# Designing an antibody against a Nocardiaceae nuclear transport factor 2 family protein

Target sequence: MTTPRELADRYVERVNAGDLEGIVALFAVDAELLNPFGHFVGSDQVRGFYEKTILTVVPRVTAAGWVEQDNRIAFELEARVDGYQAVQYAMDHLTMSADREHIGRMALYYRQLSQ

Starting antibody Fv, with heavy (HC) and light (LC) chains each numbered sequentially: VH: QVQLQQSGAELMKPGASVKISCKSTGYTFTDSFMEWIKQRPGHGLEWIGEIQLKYGFLNYNEKFKGKATFTADTSSNTAYMQLSSLTFEDSAVYYCARSYTSRNSRGMDYWGQGTSVTVSS VL: DIVMTQSPSSLSASLGGRVTITCKASQDVFPFVGWYQHRPGKGPRLLIHYASKLQPGIPSRFSGGGSGRDYSFNISNLEPEDIATYYCLQLLMFSTFGGGTKLEIK

This is the structural model for those sequences.
């Protein structure tokens, strides 16, 4: 039985590794990914988003501020990218799929920092 | 050698639909994105959107949602863009371009020759 | 919505001369900025990717630089075939072209 925290930890680890296939494998086949760029439904669209972002920019992320309840977890991310001094900030809200083994829904909220 | 060959010029009436093709040779068709770009007479280049050719990921400029539809046929290495409900504002040259994505490297590195669409009554 | 503000909109310069074109992004774009040449009667051509990396086969008299929000593009030793319109392009999740710079050579 996988907990929301265990899924979130794997997600962060695979993002740090630049592991596109490993990231996609965490999502249910019918999973939803929501972020400022759109609403991506299903494995192919989830892959497209991460392919454009993770393979292009392999960020170093750290997670904190965990709030877990039932089949959901929310957490803060700080991301650092080689060649940029500014730290990028986000909040992720992960909901497990019905089988309690995969990510069913992931909502990403970015914080834009002034320069 | 990479080449993108687009279909020929189209003269269309308002309200019709048109489908532009972009045939690829010289590379593995499914390893890339296909981009679509619009240029109206006297205007600059405008990005319409893209399709990931292996997995069918679609990413449209919001301005063109409902106007443009991307498809691909991997058996013929051909990408398509359909423009629906044509108006005079759709008169333009339309380009396809291959783009690649890798660590610290992205670009639209090969372009088709352009397809002129003219909408007139 | 990332806006690329390209300057100037037009240029006139002499053969053998040097020109500079700039683009300012409305937010940071992770140096995924490219520079494209569009000569009359031809399709666009990629010259510079990743802000400063020269594409294979492109003469070294073309160069680019910048980071964050501010990017520049330079042509030295201008030749007649450089008559074209030049565009910057940011390639984050949604792509945005600058407004273009029309180069004339007198």
């Amino acid at each position: 039985m996988t907990t929301p925290r265990e899924l979130a930890d794997r997600y962060v680890e695979r993002v740090n590794a630049g592991d596109l296939e490993g990231i996609v494998a965490l999502f249910a086949v019918d999973a939803e990914l929501l972020n400022p760029f759109g609403h991506f439904v299903g494995s192919d669209q989830v892959r497209g988003f991460y392919e454009k972002t993770i393979l292009t920019v392999v960020p170093r992320v750290t997670a904190a501020g965990w709030v877990e309840q039932d089949n959901r977890i929310a957490f803060e991310l700080e991301a650092r990218v080689d060649g940029y001094q500014a730290v990028q900030y986000a909040m992720d809200h992960l909901t497990m799929s019905a089988d309690r083994e995969h990510i069913g829904r992931m909502a990403l909220y970015y914080r834009q920092l002034s320069q | 050698q990479v080449q993108l060959q687009q279909s020929g010029a189209e003269l269309m009436k308002p309200g019709a639909s048109v489908k532009i093709s972009c045939k690829s040779t010289g590379y593995t068709f499914t390893d890339s994105f296909m981009e679509w770009i619009k240029q109206r007479p006297g205007h600059g280049l405008e990005w319409i959107g893209e399709i990931q050719l292996k997995y069918g990921f679609l990413n449209y400029n919001e301005k063109f949602k409902g106007k443009a539809t991307f498809t691909a046929d991997t058996s013929s290495n051909t990408a398509y863009m359909q423009l629906s409900s044509l108006t005079f504002e759709d008169s333009a040259v339309y380009y396809c371009a291959r783009s690649y994505t890798s660590r610290n490297s992205r670009g639209m590195d090969y372009w088709g020759q352009g397809t002129s669409v003219t909408v007139s009554s | 919505d990332i806006v690329m503000t390209q300057s100037p909109s037009s240029l006139s310069a002499s053969l053998g001369g040097r020109v500079t074109i700039t683009c300012k992004a409305s937010q940071d774009v992770f140096p995924f900025v490219g520079w494209y040449q569009h000569r009359p009667g031809k399709g666009p051509r990629l010259l510079i990717h990743y802000a400063s990396k020269l594409q294979p086969g492109i003469p070294s008299r073309f160069s680019g630089g910048g980071s964050g929000r501010d990017y520049s593009f330079n042509i030295s030793n201008l030749e007649p075939e450089d008559i074209a319109t030049y565009y910057c392009l940011q390639l984050l999740m949604f792509s945005t072209f600058g407004g273009g710079t029309k180069l004339e050579i007198k």

All structures and outcomes here are computed predictions, not measurements.

## 1. HC Y55L, HC R106G, LC F30A and LC L92A

Can this variant out-bind the starting design?

Prediction: No, it falls far short.

The mutations shrink side chains in four loops. HC Y55 originally rests on target R47, and LC F30 on target Y84 and Q88, while HC R106 and LC L92 lie near target K52. The variant has no reliable pose, possibly because so much contact surface disappears at once.

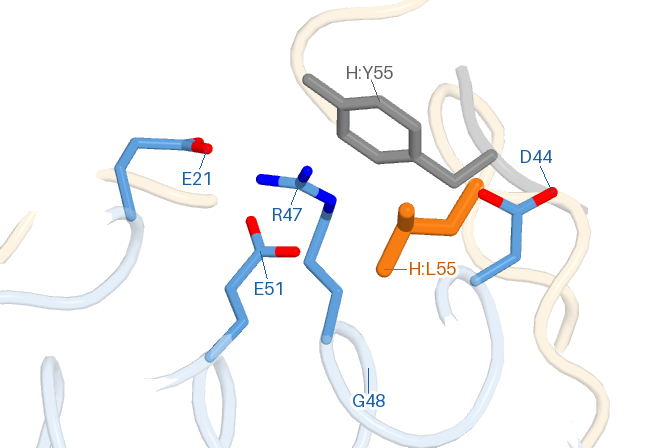
HC Y55L, overlaid on the earlier pose near target D44, R47, G48 and E51, with the old side chain gray, the new orange and target residues blue. The close-ups each come from a single predicted structure, whose polar contacts are dashed; a bond that most other predictions lack is treated as absent in the text.

## 2. HC Q52Y and HC T101V

How does this pair affect affinity?

Prediction: Affinity decreases.

In the working design, still the starting one, HC Q52 (CDR-H2) grazes target E51 and HC T101 (CDR-H3) lies against target T56. Tyrosine adds bulk and valine removes a hydroxyl, but the variant's pose is too uncertain to show which matters.

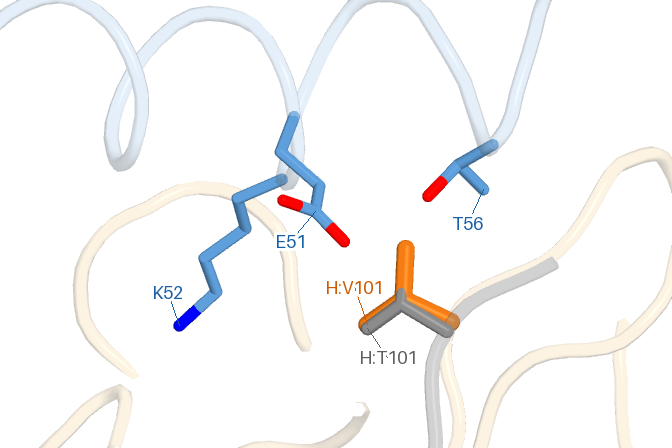
HC T101V beside target E51, K52 and T56.

## 3. LC F30Y and LC P31S

What happens to complex formation with these mutations?

Prediction: It is disfavoured.

Both original CDR-L1 residues sit against target Y84, and LC F30 also meets target Q88. More polar replacements may suit this aromatic patch less well, though no dependable pose supports that inference.

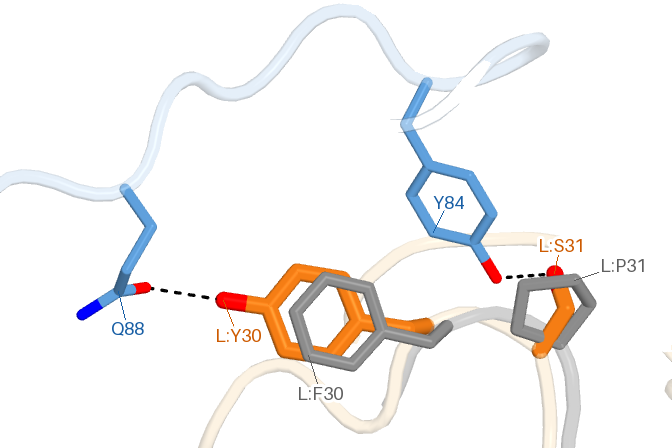
LC F30Y and P31S near target Y84 and Q88.

## 4. HC S102Y, HC N104Y, LC P31V and LC F94M

After these mutations, how well does the antibody bind?

Prediction: Probably about as well as before.

In CDR-H3, HC Y102 only brushes target L55 and T56, as serine did. HC Y104 keeps the backbone hydrogen bond to target T56 and adds contact with target D82. LC V31 still meets target Y84. LC M94 loses target F37, but LC F30 picks it up. Gains and losses may cancel, and the starting design stays.

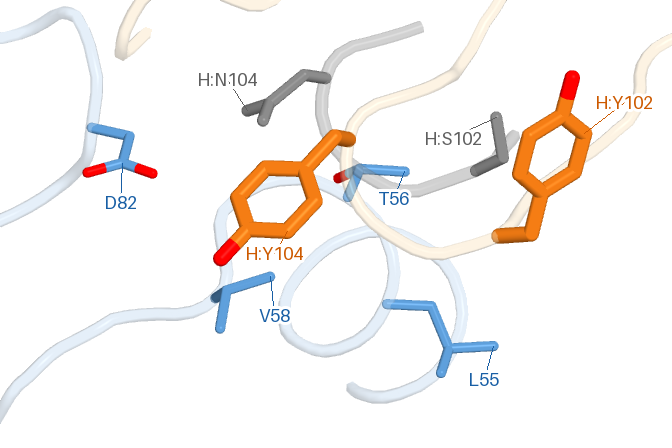
HC N104Y and S102Y near target L55, T56, V58 and D82.

## 5. HC G56D

Does this mutation weaken or strengthen the association?

Prediction: It strengthens it.

The CDR-H2 glycine has no steady target contact. Aspartate settles against target D44, gaining a hydrogen bond that involves the backbone. Nearby, HC Q52 and Y55 gain hydrogen bonds to target E51, and HC Y55 meets target G48. A better-seated loop seems to outweigh bringing two negative charges together. This becomes the working design.

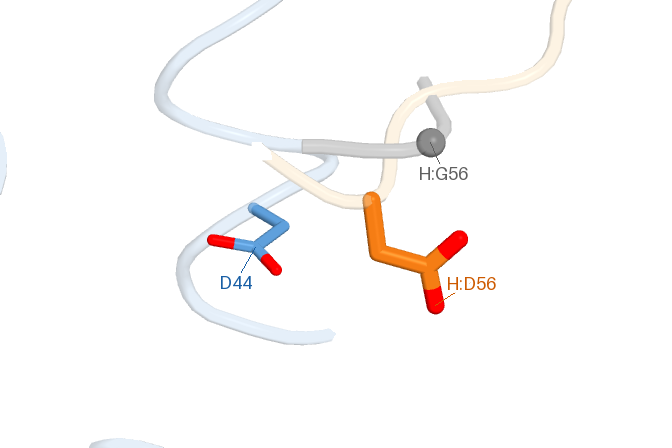
HC G56D beside target D44.

## 6. HC Q52N

Which binds more strongly, this variant or the working design?

Prediction: The working design, by a wide margin.

Asparagine keeps glutamine's amide but is one carbon shorter, and the hydrogen bond to target E51 fades to a glancing contact. HC Y55 and D56 also lose their hydrogen bonds to the target. Glutamine's reach apparently supports the whole CDR-H2 network.

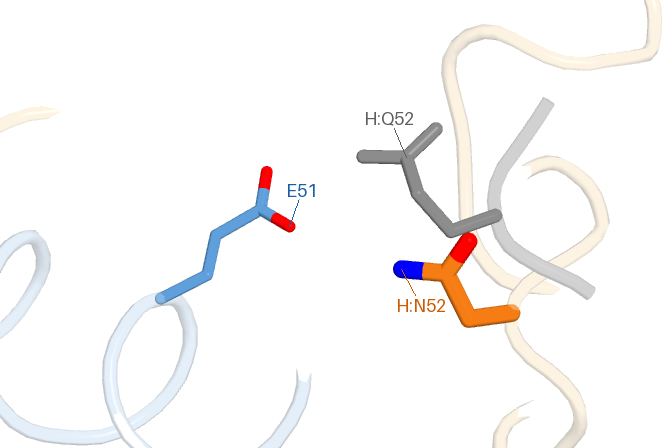
HC Q52N beside target E51.

## 7. HC Y55T, HC F57R, HC T101E and LC F94R

Can this variant out-bind the working design?

Prediction: No, it falls well short.

HC Y55 and F57 normally cover the target helix around G48. HC T101 meets target L55 and T56, and LC F94 grazes target F37. Removing three rings and adding three charges plausibly spoils this packing, but no convincing pose emerges to confirm it.

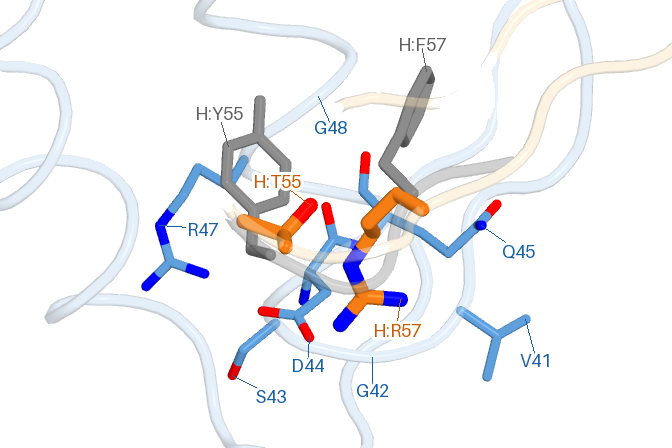
HC F57R and Y55T, overlaid on the earlier pose near target D44, Q45, R47 and G48.

## 8. HC F57M and LC F94W

What is the effect of these mutations on affinity?

Prediction: Affinity drops sharply.

HC F57 spans target F40, Q45, G48 and K52, whereas methionine retains only G48. LC W94 in CDR-L3 presses against target F37, but the pose shifts and HC Q52 and D56 lose their hydrogen bonds. The flexible methionine may be a poor substitute for a flat ring, though neither mutation is tested alone.

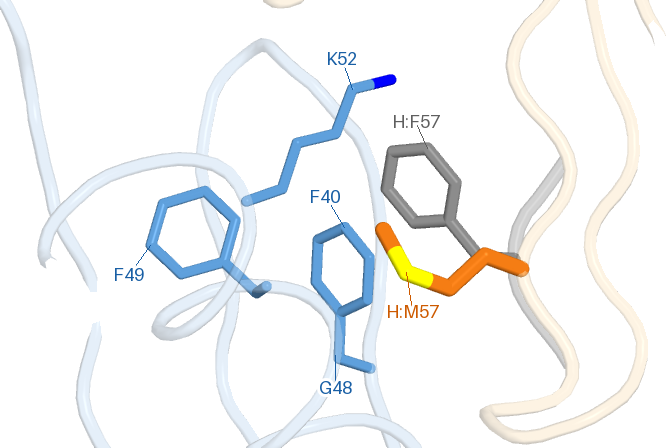
HC F57M near target F40, G48, F49 and K52, with the old binder overlaid on the new pose.

## 9. HC F33D and LC Y50S

How does complex formation respond to this pair?

Prediction: It is disfavoured.

HC F33 (CDR-H1) lies across target E51 and K52. Aspartate instead forms a salt bridge with target K52, while HC E50 loses its own. In CDR-L2, serine gives up LC Y50's contacts with target T56 and V57. The pose moves and CDR-H2 hydrogen bonds break, so an exchanged salt bridge seems poor compensation for two rings.

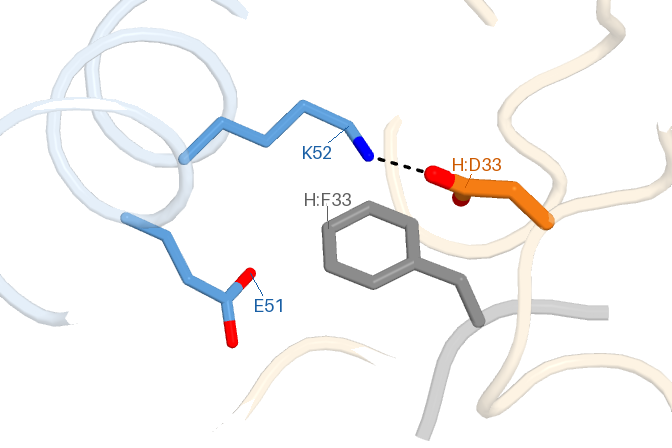
HC F33D beside target E51 and K52.

## 10. HC D31S and HC T101V

How well does the antibody bind with these mutations?

Prediction: Probably better than before.

HC position 31 (CDR-H1) has no steady target contact either way. HC V101 touches target E51, L55 and T56 only lightly, where threonine sat against the last two. LC D28 gains contact with target Y84. These contacts do not clearly explain the improvement. Both mutations join the working design.

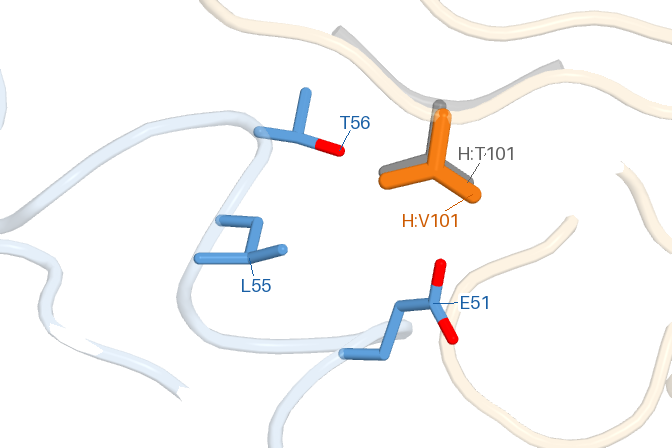
HC T101V near target E51, L55 and T56.

## 11. HC F33Y, HC K54S, HC N104Y and LC F32L

Is the association weaker or stronger in this variant?

Prediction: Stronger.

HC Y33 keeps phenylalanine's packing and adds a hydrogen bond to target E51. HC position 54 stays clear of the target, and HC Y104 preserves the backbone bond to target T56. The smaller LC L32 (CDR-L1) holds target T56 and V57 but releases T53.

HC S102 and R106 also gain hydrogen bonds to target T56. The added bonds may help, but no single mutation can take the credit. All four enter the working design.

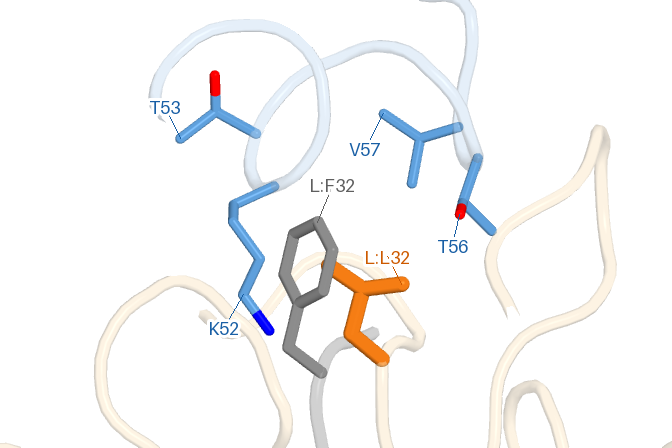
LC F32L near target K52, T53, T56 and V57.

## 12. HC Y104F and LC F94W

Which ranks higher for binding, this variant or the working design?

Prediction: Neither; they look equivalent.

HC position 104 bonds to target T56 through its backbone, which needs no tyrosine hydroxyl. Tryptophan at LC position 94 meets target F37 just as phenylalanine does. HC R106 loses its hydrogen bond to target T56 without evident cost. The working design stays.

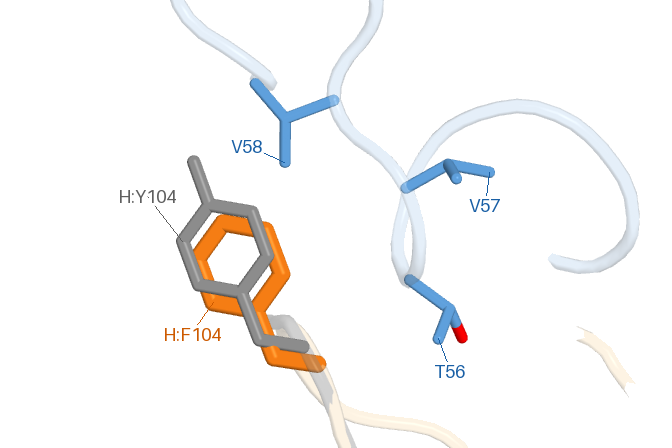
HC Y104F near target T56, V57 and V58.

## 13. HC R106N

Can this variant out-bind the working design?

Prediction: No, it ties.

This CDR-H3 arginine hydrogen-bonds to target T56 and the backbone of target E51 and K52, but puts its positive charge near that lysine. Asparagine merely rests on target T56. Relief from repulsion, plus new packing by HC Y104 and LC M93, may offset the lost bonds. Arginine is retained.

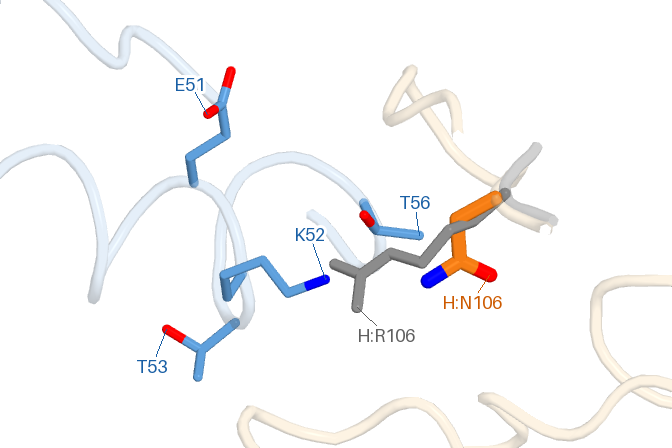
HC R106N near target E51, K52, T53 and T56.

## 14. HC Y33F and LC D28I

What do these mutations do to affinity?

Prediction: They have no discernible effect.

HC F33 loses the hydrogen bond to target E51, and LC I28 (CDR-L1) loses those to target Y84 and Q88. Both keep their packing, while HC Y104 gains a hydrogen bond to target D82. The lost bonds seem dispensable in this combination. Neither mutation is kept.

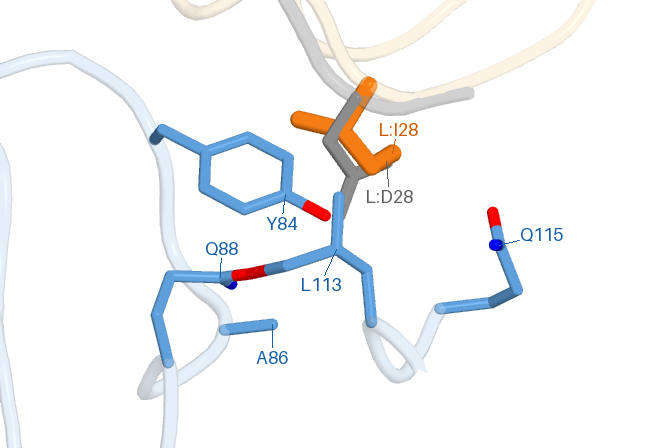
LC D28I near target Y84, A86 and Q88.

## 15. HC Y55H, HC D56I, HC V101P and LC L91W

How does this variant fare in complex formation?

Prediction: Complex formation is strongly disfavoured.

HC H55 retains only target R47 from tyrosine's broad footprint, and HC I56 loses the hydrogen bond to target D44. HC P101 keeps target E51 but drops L55, and neighbouring CDR-H3 backbone bonds vanish, perhaps because proline constrains the loop. LC W91 (CDR-L3) trades one faint contact for another. Disrupting both heavy-chain loops probably explains the loss.

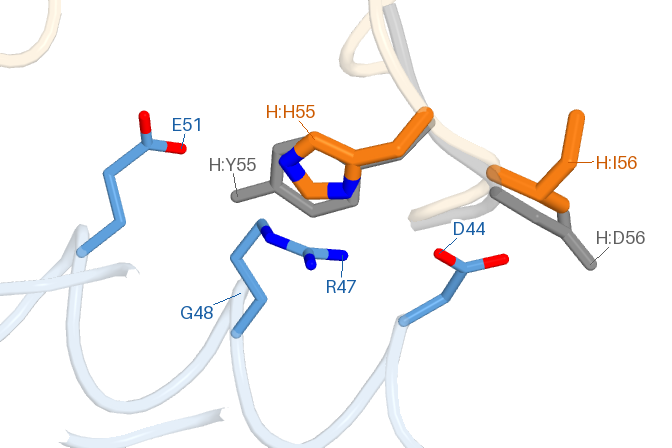
HC Y55H and D56I near target D44, R47, G48 and E51.

## What this target wants

The best design is variant 11, predicted to bind far better than the start. It carries HC D31S, F33Y, K54S, G56D, T101V and N104Y, plus LC F32L.

Final sequence: VH: QVQLQQSGAELMKPGASVKISCKSTGYTFTSSYMEWIKQRPGHGLEWIGEIQLSYDFLNYNEKFKGKATFTADTSSNTAYMQLSSLTFEDSAVYYCARSYVSRYSRGMDYWGQGTSVTVSS VL: DIVMTQSPSSLSASLGGRVTITCKASQDVFPLVGWYQHRPGKGPRLLIHYASKLQPGIPSRFSGGGSGRDYSFNISNLEPEDIATYYCLQLLMFSTFGGGTKLEIK

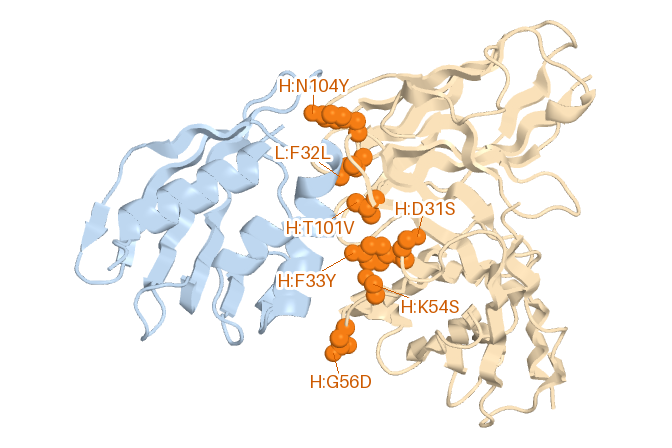
The final complex, with the target pale blue, the binder pale orange and side chains that differ from the start as orange spheres.

The predictions favor a well-seated CDR-H2 on the target helix beginning around D44. Single mutations give the clearest evidence: aspartate over glycine at HC 56, and glutamine over asparagine at HC 52 to reach target E51. Combined mutations suggest keeping aromatic rings at HC 33, 55 and 57.

In the final model, HC E50 pairs with target K52, and CDR-H3 grips target T56, partly through backbone bonds. The light chain supplies hydrophobic cover: LC F30 on target Y84, LC L32 and Y50 on target T56 and V57, and LC M93 on target F37, F40 and F49. HC 104 and 106 appear more tolerant, as does LC 94 among nonpolar residues.

The predictions argue against shortening HC Q52 and, less directly, against proline at HC 101 or trading the packing rings for small or charged side chains.